Client: What surface of the target, a Dabb family protein from Nakamurella, does this antibody Fv cover?

Consultant: Mostly helices, along with some neighbouring loop residues. Every structure here is computed, and each change in binding is a prediction rather than a measurement.

Client: The target sequence is: MIRHILLAQVPTESEKAMLQSFDDLRAVVDRLPGATGLAFGPSRSPEALERGFTHGLCIDFVDHDALKLYADDAEHRAIGQRIVGCALGGVDGLVVVDLELH

The starting Fv is: VH: QVQLQESGPGLVKPSETLSLTCTVSGGSIEDHFLSWIRQPPGKGLEWIGYIYPLDVTRYNPSLKSRVTISVDTAKNQFSLNLNSVTAADTAVYYCARVDGEYDFTTGDPTSSAVWGQGTPVTVSS VL: DIVMTQSPLSLPVTPGEPASMSCRSSQSLLSRLGNNKLDWYLQKPGQSPQLLIYLASKRASGVSDRFSGSGSGTNFTLKISRVEAEDVGVYYCMQYLKIPPTFGPGTKVDIK

Predicted complex (target, then binder):
């Protein structure tokens, strides 16, 4: 099981577009075998440790082959381009990790 | 091959609104940064602003109160409105389509930018 | 706003010889991920600007390997290994770390 996590620094001007882009990934996740559990939203952490990363999403993949299908998917790549453009400083406003779950 | 062409009036009276349109051919305007830049006579370049998908706009703070950038996806066009012009707004105006700096497939940096030919605009009585 | 400066403002060159020009920024252009958010453009006489170098050192597609960019932080250099007549024009550096993106005043390259 791989847990894909994206955290984003999102300027106020881009917030609506970013959340819509996250939601647009639902059609991709629903279509792809081995992809489940799309969830996303703003951080509501009381700990003040966000470091400007105010929004995030996660998706679960059954294995690396499923993650690869998502990574190579043309619709995902188009939405991903939009996500980068909505982030503060482009890719500089993103953190992406793929956690191997035990 | 993507080509951009500016169009609009070359002469605008002071206090009026400058309106320009950029027509894109040979490619799509969707999922790109669609920018306006200007160059006063004999001077350097000044970024005006851009529009990005889902109507995200960013403007030069020096112009923000007077500028609106909009898109017409059906016509494959985007536009600039600059209100309350003065002689200081006399310039060649360029439109540009800018690709992102990152390729999701390779994880490598990438960049491209296509500029229009530019259209001269004079603000005069 | 990040202020960009360039030197020299005028650079007379001889075809076949190397040329070099510099760009400085009022604050570091180095991003969190270690990328310098600096581009170089060439505006040939009567033409619109064209991208030469992005991220301080990467050549845009179709750009001759005679062009190279270097530098980091606040100091950047564009070099032409062997000047050709078609290299005449004004070279601008541009930062895009912060809104608004800002251009340098340009280095005008002319044949002697």
């Amino acid at each position: 099981m791989i847990r894909h996590i994206l955290l984003a620094q999102v300027p106020t001007e881009s917030e609506k577009a970013m959340l819509q882009s996250f939601d647009d990934l639902r059609a991709v996740v629903d279509r792809l075998p081995g992809a489940t559990g799309l969830a996303f939203g703003p951080s509501r952490s009381p700990e003040a440790l966000e470091r400007g990363f105010t929004h995030g999403l996660c998706i679960d993949f059954v294995d690396h082959d499923a993650l690869k299908l998502y990574a190579d998917d043309a619709e995902h790549r188009a939405i991903g381009q939009r996500i980068v453009g909505c982030a503060l400083g482009g890719v500089d406003g993103l953190v992406v990790v793929d956690l191997e779950l035990h | 091959q993507v080509q951009l062409q500016e169009s609009g009036p070359g002469l605008v009276k002071p206090s009026e609104t400058l309106s320009l349109t950029c027509t894109v051919s040979g490619g799509s305007i969707e999922d790109h940064f669609l920018s306006w830049i200007r160059q006063p006579p004999g001077k350097g370049l000044e970024w005006i602003g851009y529009i990005y998908p889902l109507d995200v706009t960013r403007y030069n703070p020096s112009l923000k109160s007077r500028v609106t950038i909009s898109v017409d996806t059906a016509k494959n066009q985007f536009s600039l409105n600059l209100n309350s012009v003065t002689a200081a707004d006399t310039a060649v105006y360029y439109c540009a389509r800018v690709d992102g700096e990152y390729d999701f497939t390779t994880g490598d940096p990438t960049s491209s930018a296509v500029w229009g030919q530019g259209t001269p605009v004079t603000v005069s009585s | 706003d990040i202020v960009m400066t360039q030197s020299p403002l005028s650079l007379p060159v001889t075809p076949g010889e190397p040329a070099s020009m510099s760009c400085r920024s009022s604050q570091s252009l180095l991003s969190r991920l270690g990328n310098n958010k600096l581009d170089w453009y060439l505006q040939k006489p009567g033409q619109s600007p064209q991208l030469l170098i992005y991220l301080a050192s990467k050549r845009a597609s179709g750009v001759s390997d005679r062009f190279s960019g270097s530098g980091s932080g606040t100091n950047f250099t564009l070099k032409i290994s062997r000047v050709e007549a078609e290299d005449v024009g004004v070279y601008y550096c541009m930062q895009y770390l912060k809104i608004p993106p800002t251009f340098g005043p340009g280095t005008k390259v002319d044949i002697k």

Numbering is sequential along each chain. Binder residues carry HC (heavy chain) or LC (light chain), and unlabelled residues belong to the target.

In CDR-H2, HC Y52 hydrogen-bonds to the Q81 backbone and rests against R82 and G85. In CDR-L1, LC L33 lies against V91 and D92, its backbone bonding to D92. Can a mutant with HC Y52E and LC L33F out-bind the start?

Consultant: No, it is predicted to fall far short, with no reliable bound structure. Losing an aromatic ring or crowding the leucine's site could each be responsible.

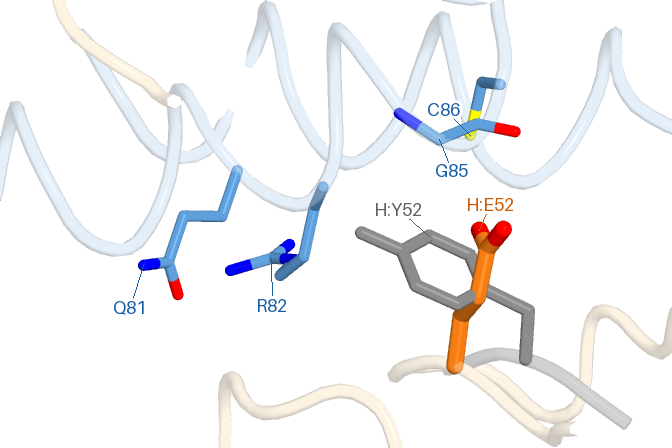
HC Y52E beside Q81, R82, G85 and C86, with the old side chain gray, the new one orange and target residues blue. Dashes in these pictures mark polar contacts in a single prediction; some don't hold up in repeat predictions, and the text doesn't count them.

Client: Is binding impaired by HC Y52F alone, at that same site by Q81, R82 and G85?

Consultant: No, predicted binding is preserved. The ring still meets R82 and G85, so the lost hydrogen bond seems dispensable. The start remains our working design.

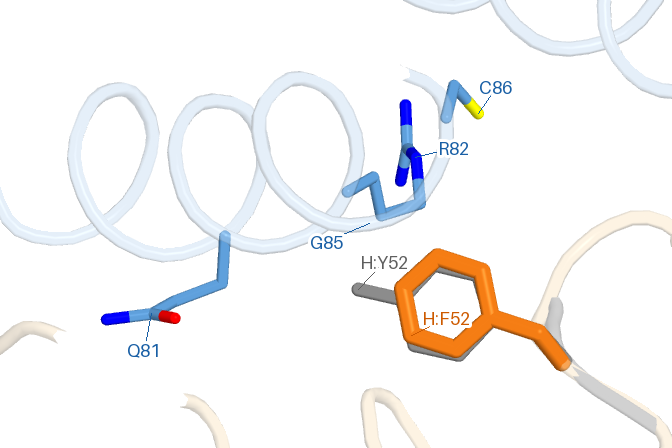
HC Y52F with Q81, R82, G85 and C86.

Client: HC D31, in CDR-H1, only grazes A78, Q81 and R82, while LC L33 covers V91 and D92. Weaker or stronger with HC D31G and LC L33R?

Consultant: Much weaker in the prediction, and the binder's placement is uncertain. Arginine might suit D92 by charge yet cover nonpolar V91 poorly, though the glycine could also loosen its loop.

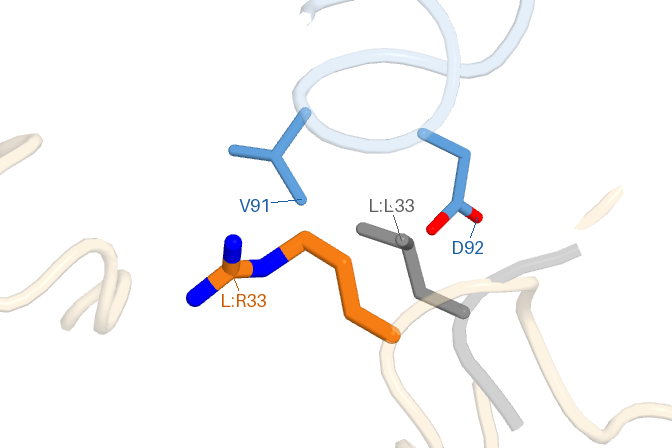
LC L33R with V91 and D92.

Client: HC F33, in CDR-H1, lies over G85, and LC S31, in CDR-L1, hydrogen-bonds to D92. Imagine only HC F33I and LC S31Y changed. How would affinity compare?

Consultant: Predicted affinity is far lower, without a dependable model of the complex. A flat ring may fit over glycine better than a branched chain, or tyrosine may be too large for the serine's place.

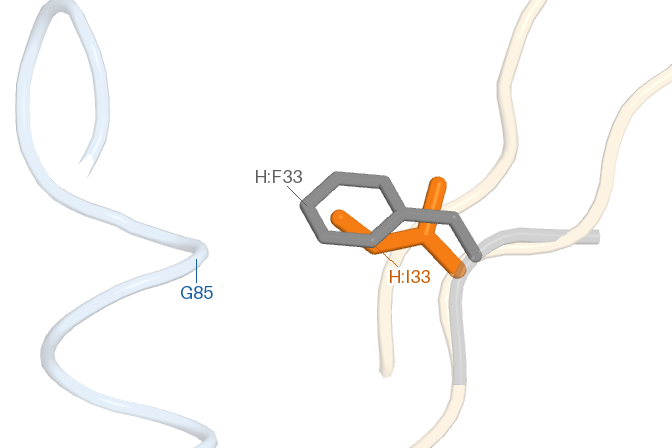
HC F33I near G85, with the variant laid onto the earlier design's pose.

Client: HC T105, in CDR-H3, hydrogen-bonds to R77. Does HC T105D favour binding or disfavour it?

Consultant: It favours binding in the model. The aspartate forms a salt bridge with R77, which apparently outweighs the like charge of nearby D72. This becomes the working design.

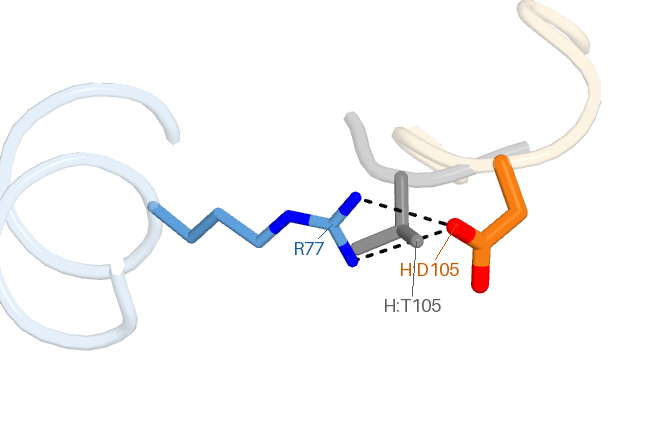
HC T105D with R77.

Client: HC Y52 now touches C86 besides Q81, R82 and G85. HC Y102, in CDR-H3, meets V91 and bonds to Q81 through its backbone, and LC S31 bonds to D92. Can HC Y52T, HC Y102G and LC S31N together out-bind the working design?

Consultant: No, they are predicted to fall well short, leaving no trustworthy binding geometry. Removing two rings plausibly costs much packing, but the three effects cannot be separated.

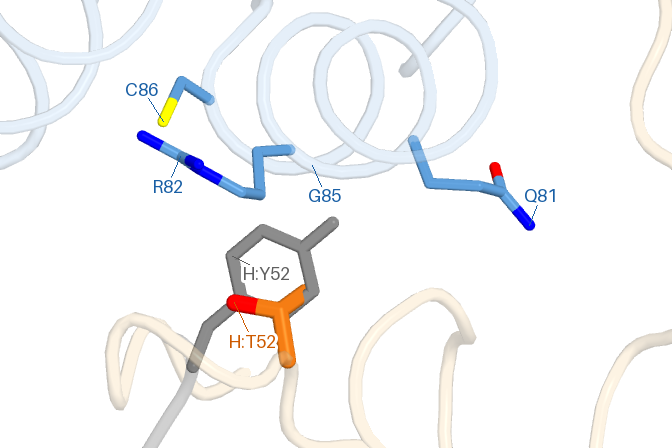
HC Y52T with Q81, R82, G85 and C86.

Client: HC V56, in CDR-H2, touches S14. LC R32, in CDR-L1, leans on F53 and bonds to the backbone of D92 and L94. Is binding impaired by HC V56M with LC R32M?

Consultant: Yes, severely in the prediction, and no convincing complex emerges. Methionine cannot supply the arginine's side-chain hydrogen bonds, a possible cause, although the heavy-chain replacement may contribute.

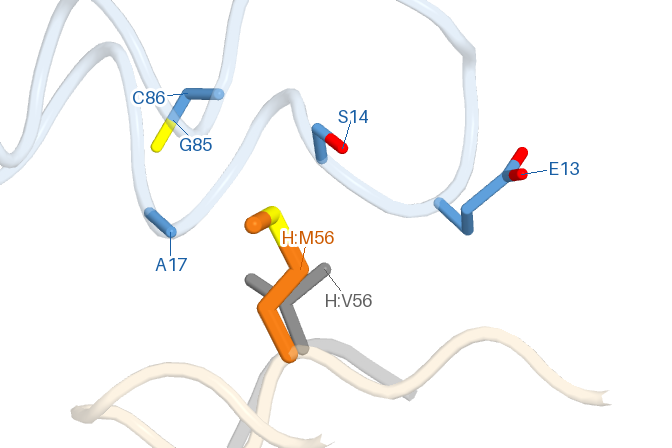
HC V56M with E13, S14, A17, G85 and C86.

Client: Near the HC V56 contact with S14, HC R58 forms a salt bridge with E13. Weaker or stronger with HC V56N and HC R58H?

Consultant: Neither, as modelled. Both new residues hydrogen-bond to S14, the asparagine reaches A17, and the histidine still touches E13. These contacts may offset the lost bridge. The working design stays.

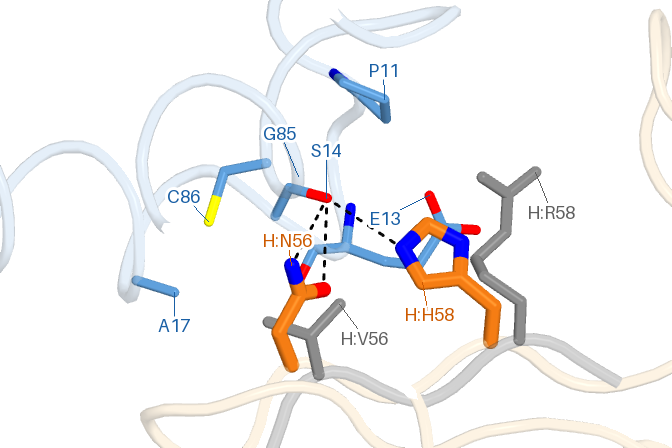
HC V56N and HC R58H with P11, E13, S14, A17, G85 and C86.

Client: HC F104, in CDR-H3, sits against H76, R77, G80 and Q81. LC K37, in CDR-L1, bonds to the G89 backbone and pairs with the charge of D92. How would affinity compare with HC F104W and LC K37H?

Consultant: Predicted affinity is lower. Tryptophan keeps those contacts except Q81, histidine offers only a hydrogen bond to D92, and HC D105 loses its bridge to R77. Losing two salt bridges probably matters.

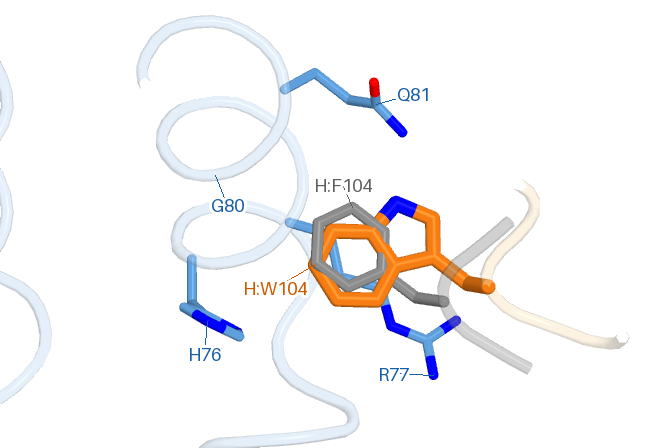
HC F104W with H76, R77, G80 and Q81.

Client: In CDR-H3, HC G100 has no lasting target contact, HC E101 brushes Q81, and HC Y102 meets Q81 and V91. Do HC G100R, HC E101L and HC Y102F favour binding or disfavour it?

Consultant: They favour predicted binding, and all three enter the working design. The contacts are essentially unchanged and don't explain the gain, so no single replacement earns the credit.

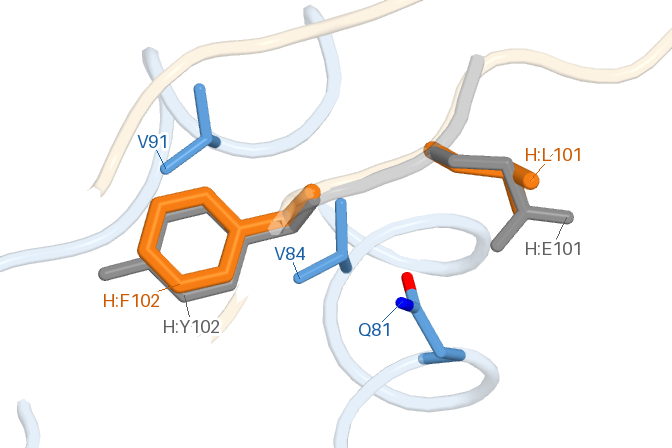
HC Y102F and HC E101L with Q81, V84 and V91.

Client: HC P53, in CDR-H2, touches R82, while LC Y96, in CDR-L3, makes no consistent contact. Can HC P53W with LC Y96D out-bind the working design?

Consultant: Yes, the prediction says it can, and both are carried forward. Tryptophan spans A17, Q20, S21, R82 and C86, while LC D96 stays out of contact. HC D31 gains a salt bridge with R82, although HC Y52 and HC L54 leave that residue and HC Y52 also leaves C86. The broad ring bridging two helices is a plausible cause, but this pair doesn't isolate it.

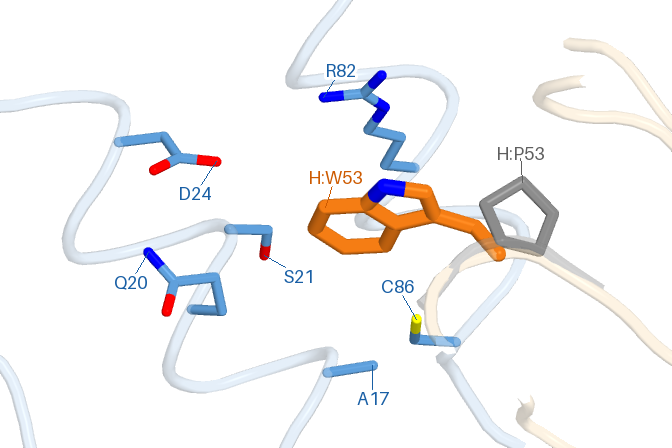
HC P53W with A17, Q20, S21, D24, R82 and C86.

Client: HC R58 pairs with E13, HC F102 meets Q81 and V91, and HC F104 covers R77, G80 and Q81. Is binding impaired by HC R58Q, HC F102Y and HC F104W?

Consultant: No, it is predicted to hold about level, so nothing is adopted. Glutamine hydrogen-bonds to E13, tyrosine keeps the phenylalanine's contacts, and tryptophan trades Q81 for H76. The HC D105 bridge disappears again. Since that is tolerated here, LC K37H may explain the earlier decline, though the backgrounds differ.

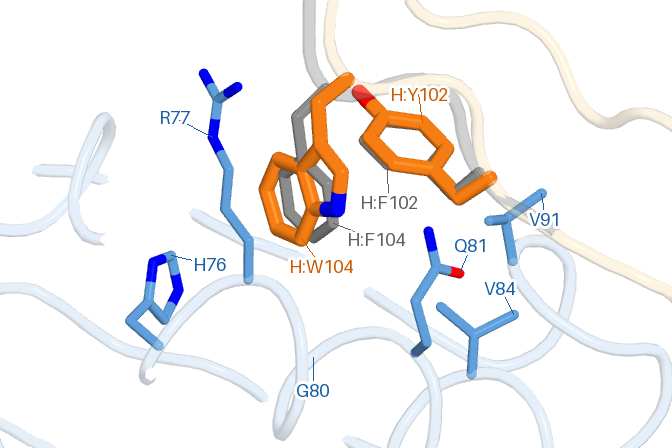
HC F104W and HC F102Y with H76, R77, G80, Q81, V84 and V91.

Client: HC W53 touches A17, Q20, S21, R82 and C86. Weaker or stronger with HC W53N?

Consultant: Far weaker, by prediction. Asparagine reaches only R82, and HC L54 loses A17 and Q20. This single replacement suggests that the large ring both fills the site and supports its neighbour.

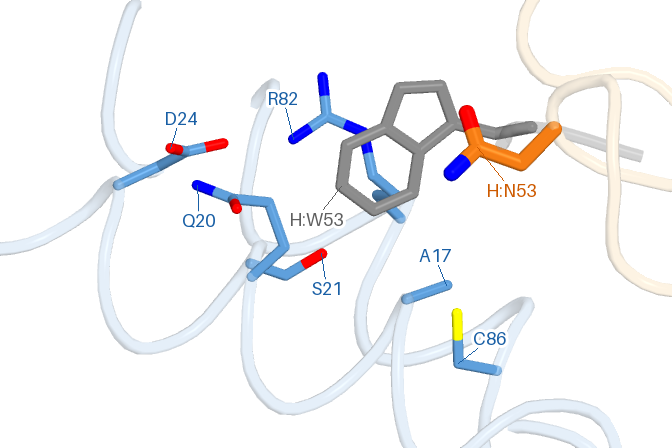
HC W53N with A17, Q20, S21, D24, R82 and C86.

Client: LC N35, in CDR-L1, scarcely reaches D92. Imagine LC N35Y as the only difference. How would affinity compare?

Consultant: Predicted affinity is roughly unchanged. Tyrosine only skims V91 and D92, so it probably buries little surface, and a new backbone bond from LC R32 to D92 brings no evident benefit. The working design stands.

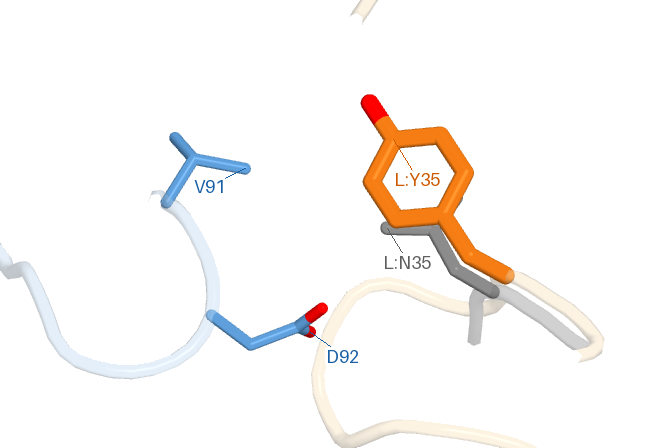
LC N35Y with V91 and D92.

Client: HC W53 spans its site from A17 to C86, and LC S31 bonds to D92. Do HC W53Y and LC S31D favour binding or disfavour it?

Consultant: They disfavour it in the model. Tyrosine hydrogen-bonds to R82 but covers only that residue and A17. The aspartate puts negative charge beside D92, which loses its LC K37 salt bridge and LC L33 backbone bond. LC R32 gains contacts with Q9 and D92, apparently too little to compensate. Reduced packing and repulsion could both contribute.

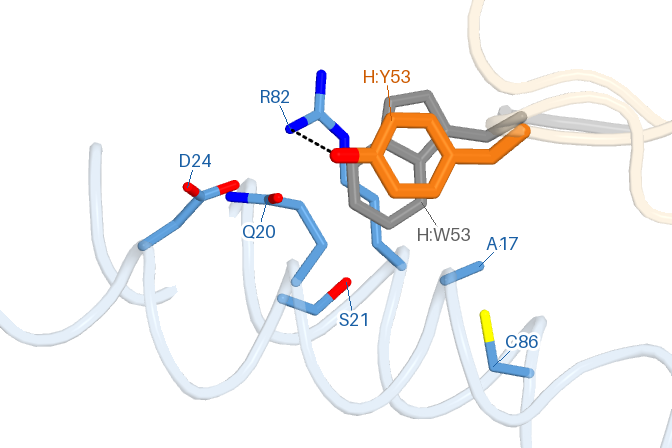
HC W53Y with A17, Q20, S21, D24, R82 and C86.

Client: Which design is best overall?

Consultant: The one carrying HC P53W, HC G100R, HC E101L, HC Y102F, HC T105D and LC Y96D. It is predicted to bind far better than the start, with a confidently modelled interface. Its sequence is: VH: QVQLQESGPGLVKPSETLSLTCTVSGGSIEDHFLSWIRQPPGKGLEWIGYIYWLDVTRYNPSLKSRVTISVDTAKNQFSLNLNSVTAADTAVYYCARVDRLFDFDTGDPTSSAVWGQGTPVTVSS VL: DIVMTQSPLSLPVTPGEPASMSCRSSQSLLSRLGNNKLDWYLQKPGQSPQLLIYLASKRASGVSDRFSGSGSGTNFTLKISRVEAEDVGVYYCMQDLKIPPTFGPGTKVDIK

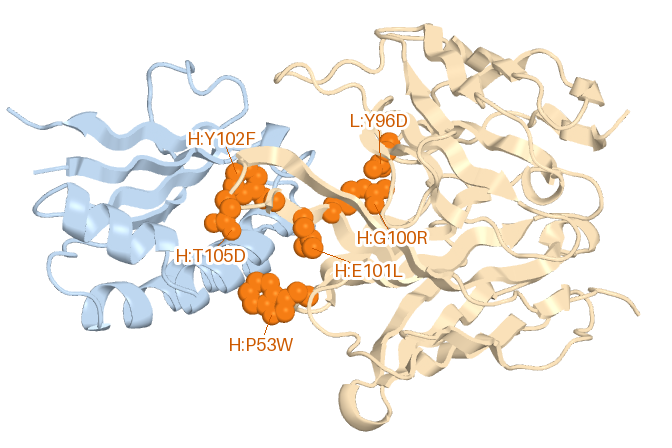
The whole final complex, with the target pale blue, the binder pale orange and side chains that differ from the start as orange spheres.

Client: What does this target want from a binder?

Consultant: The predictions favour tryptophan at HC 53, between the A17 and R82 helices, and aspartate at HC 105, facing R77. Single replacements support both. The best model also has aromatic rings at HC 33 and HC 52 over G85, HC 102 against V91 and HC 104 over G80, with HC D31 pairing with R82. Around D92, the predictions favour keeping small, polar LC S31, nonpolar LC L33 and positive LC R32 and LC K37, though each was changed only alongside other residues. The edge near E13 and S14 appears tolerant of polar alternatives. Avoid shrinking HC W53 and, more tentatively, stripping the other rings or placing negative charge beside D92.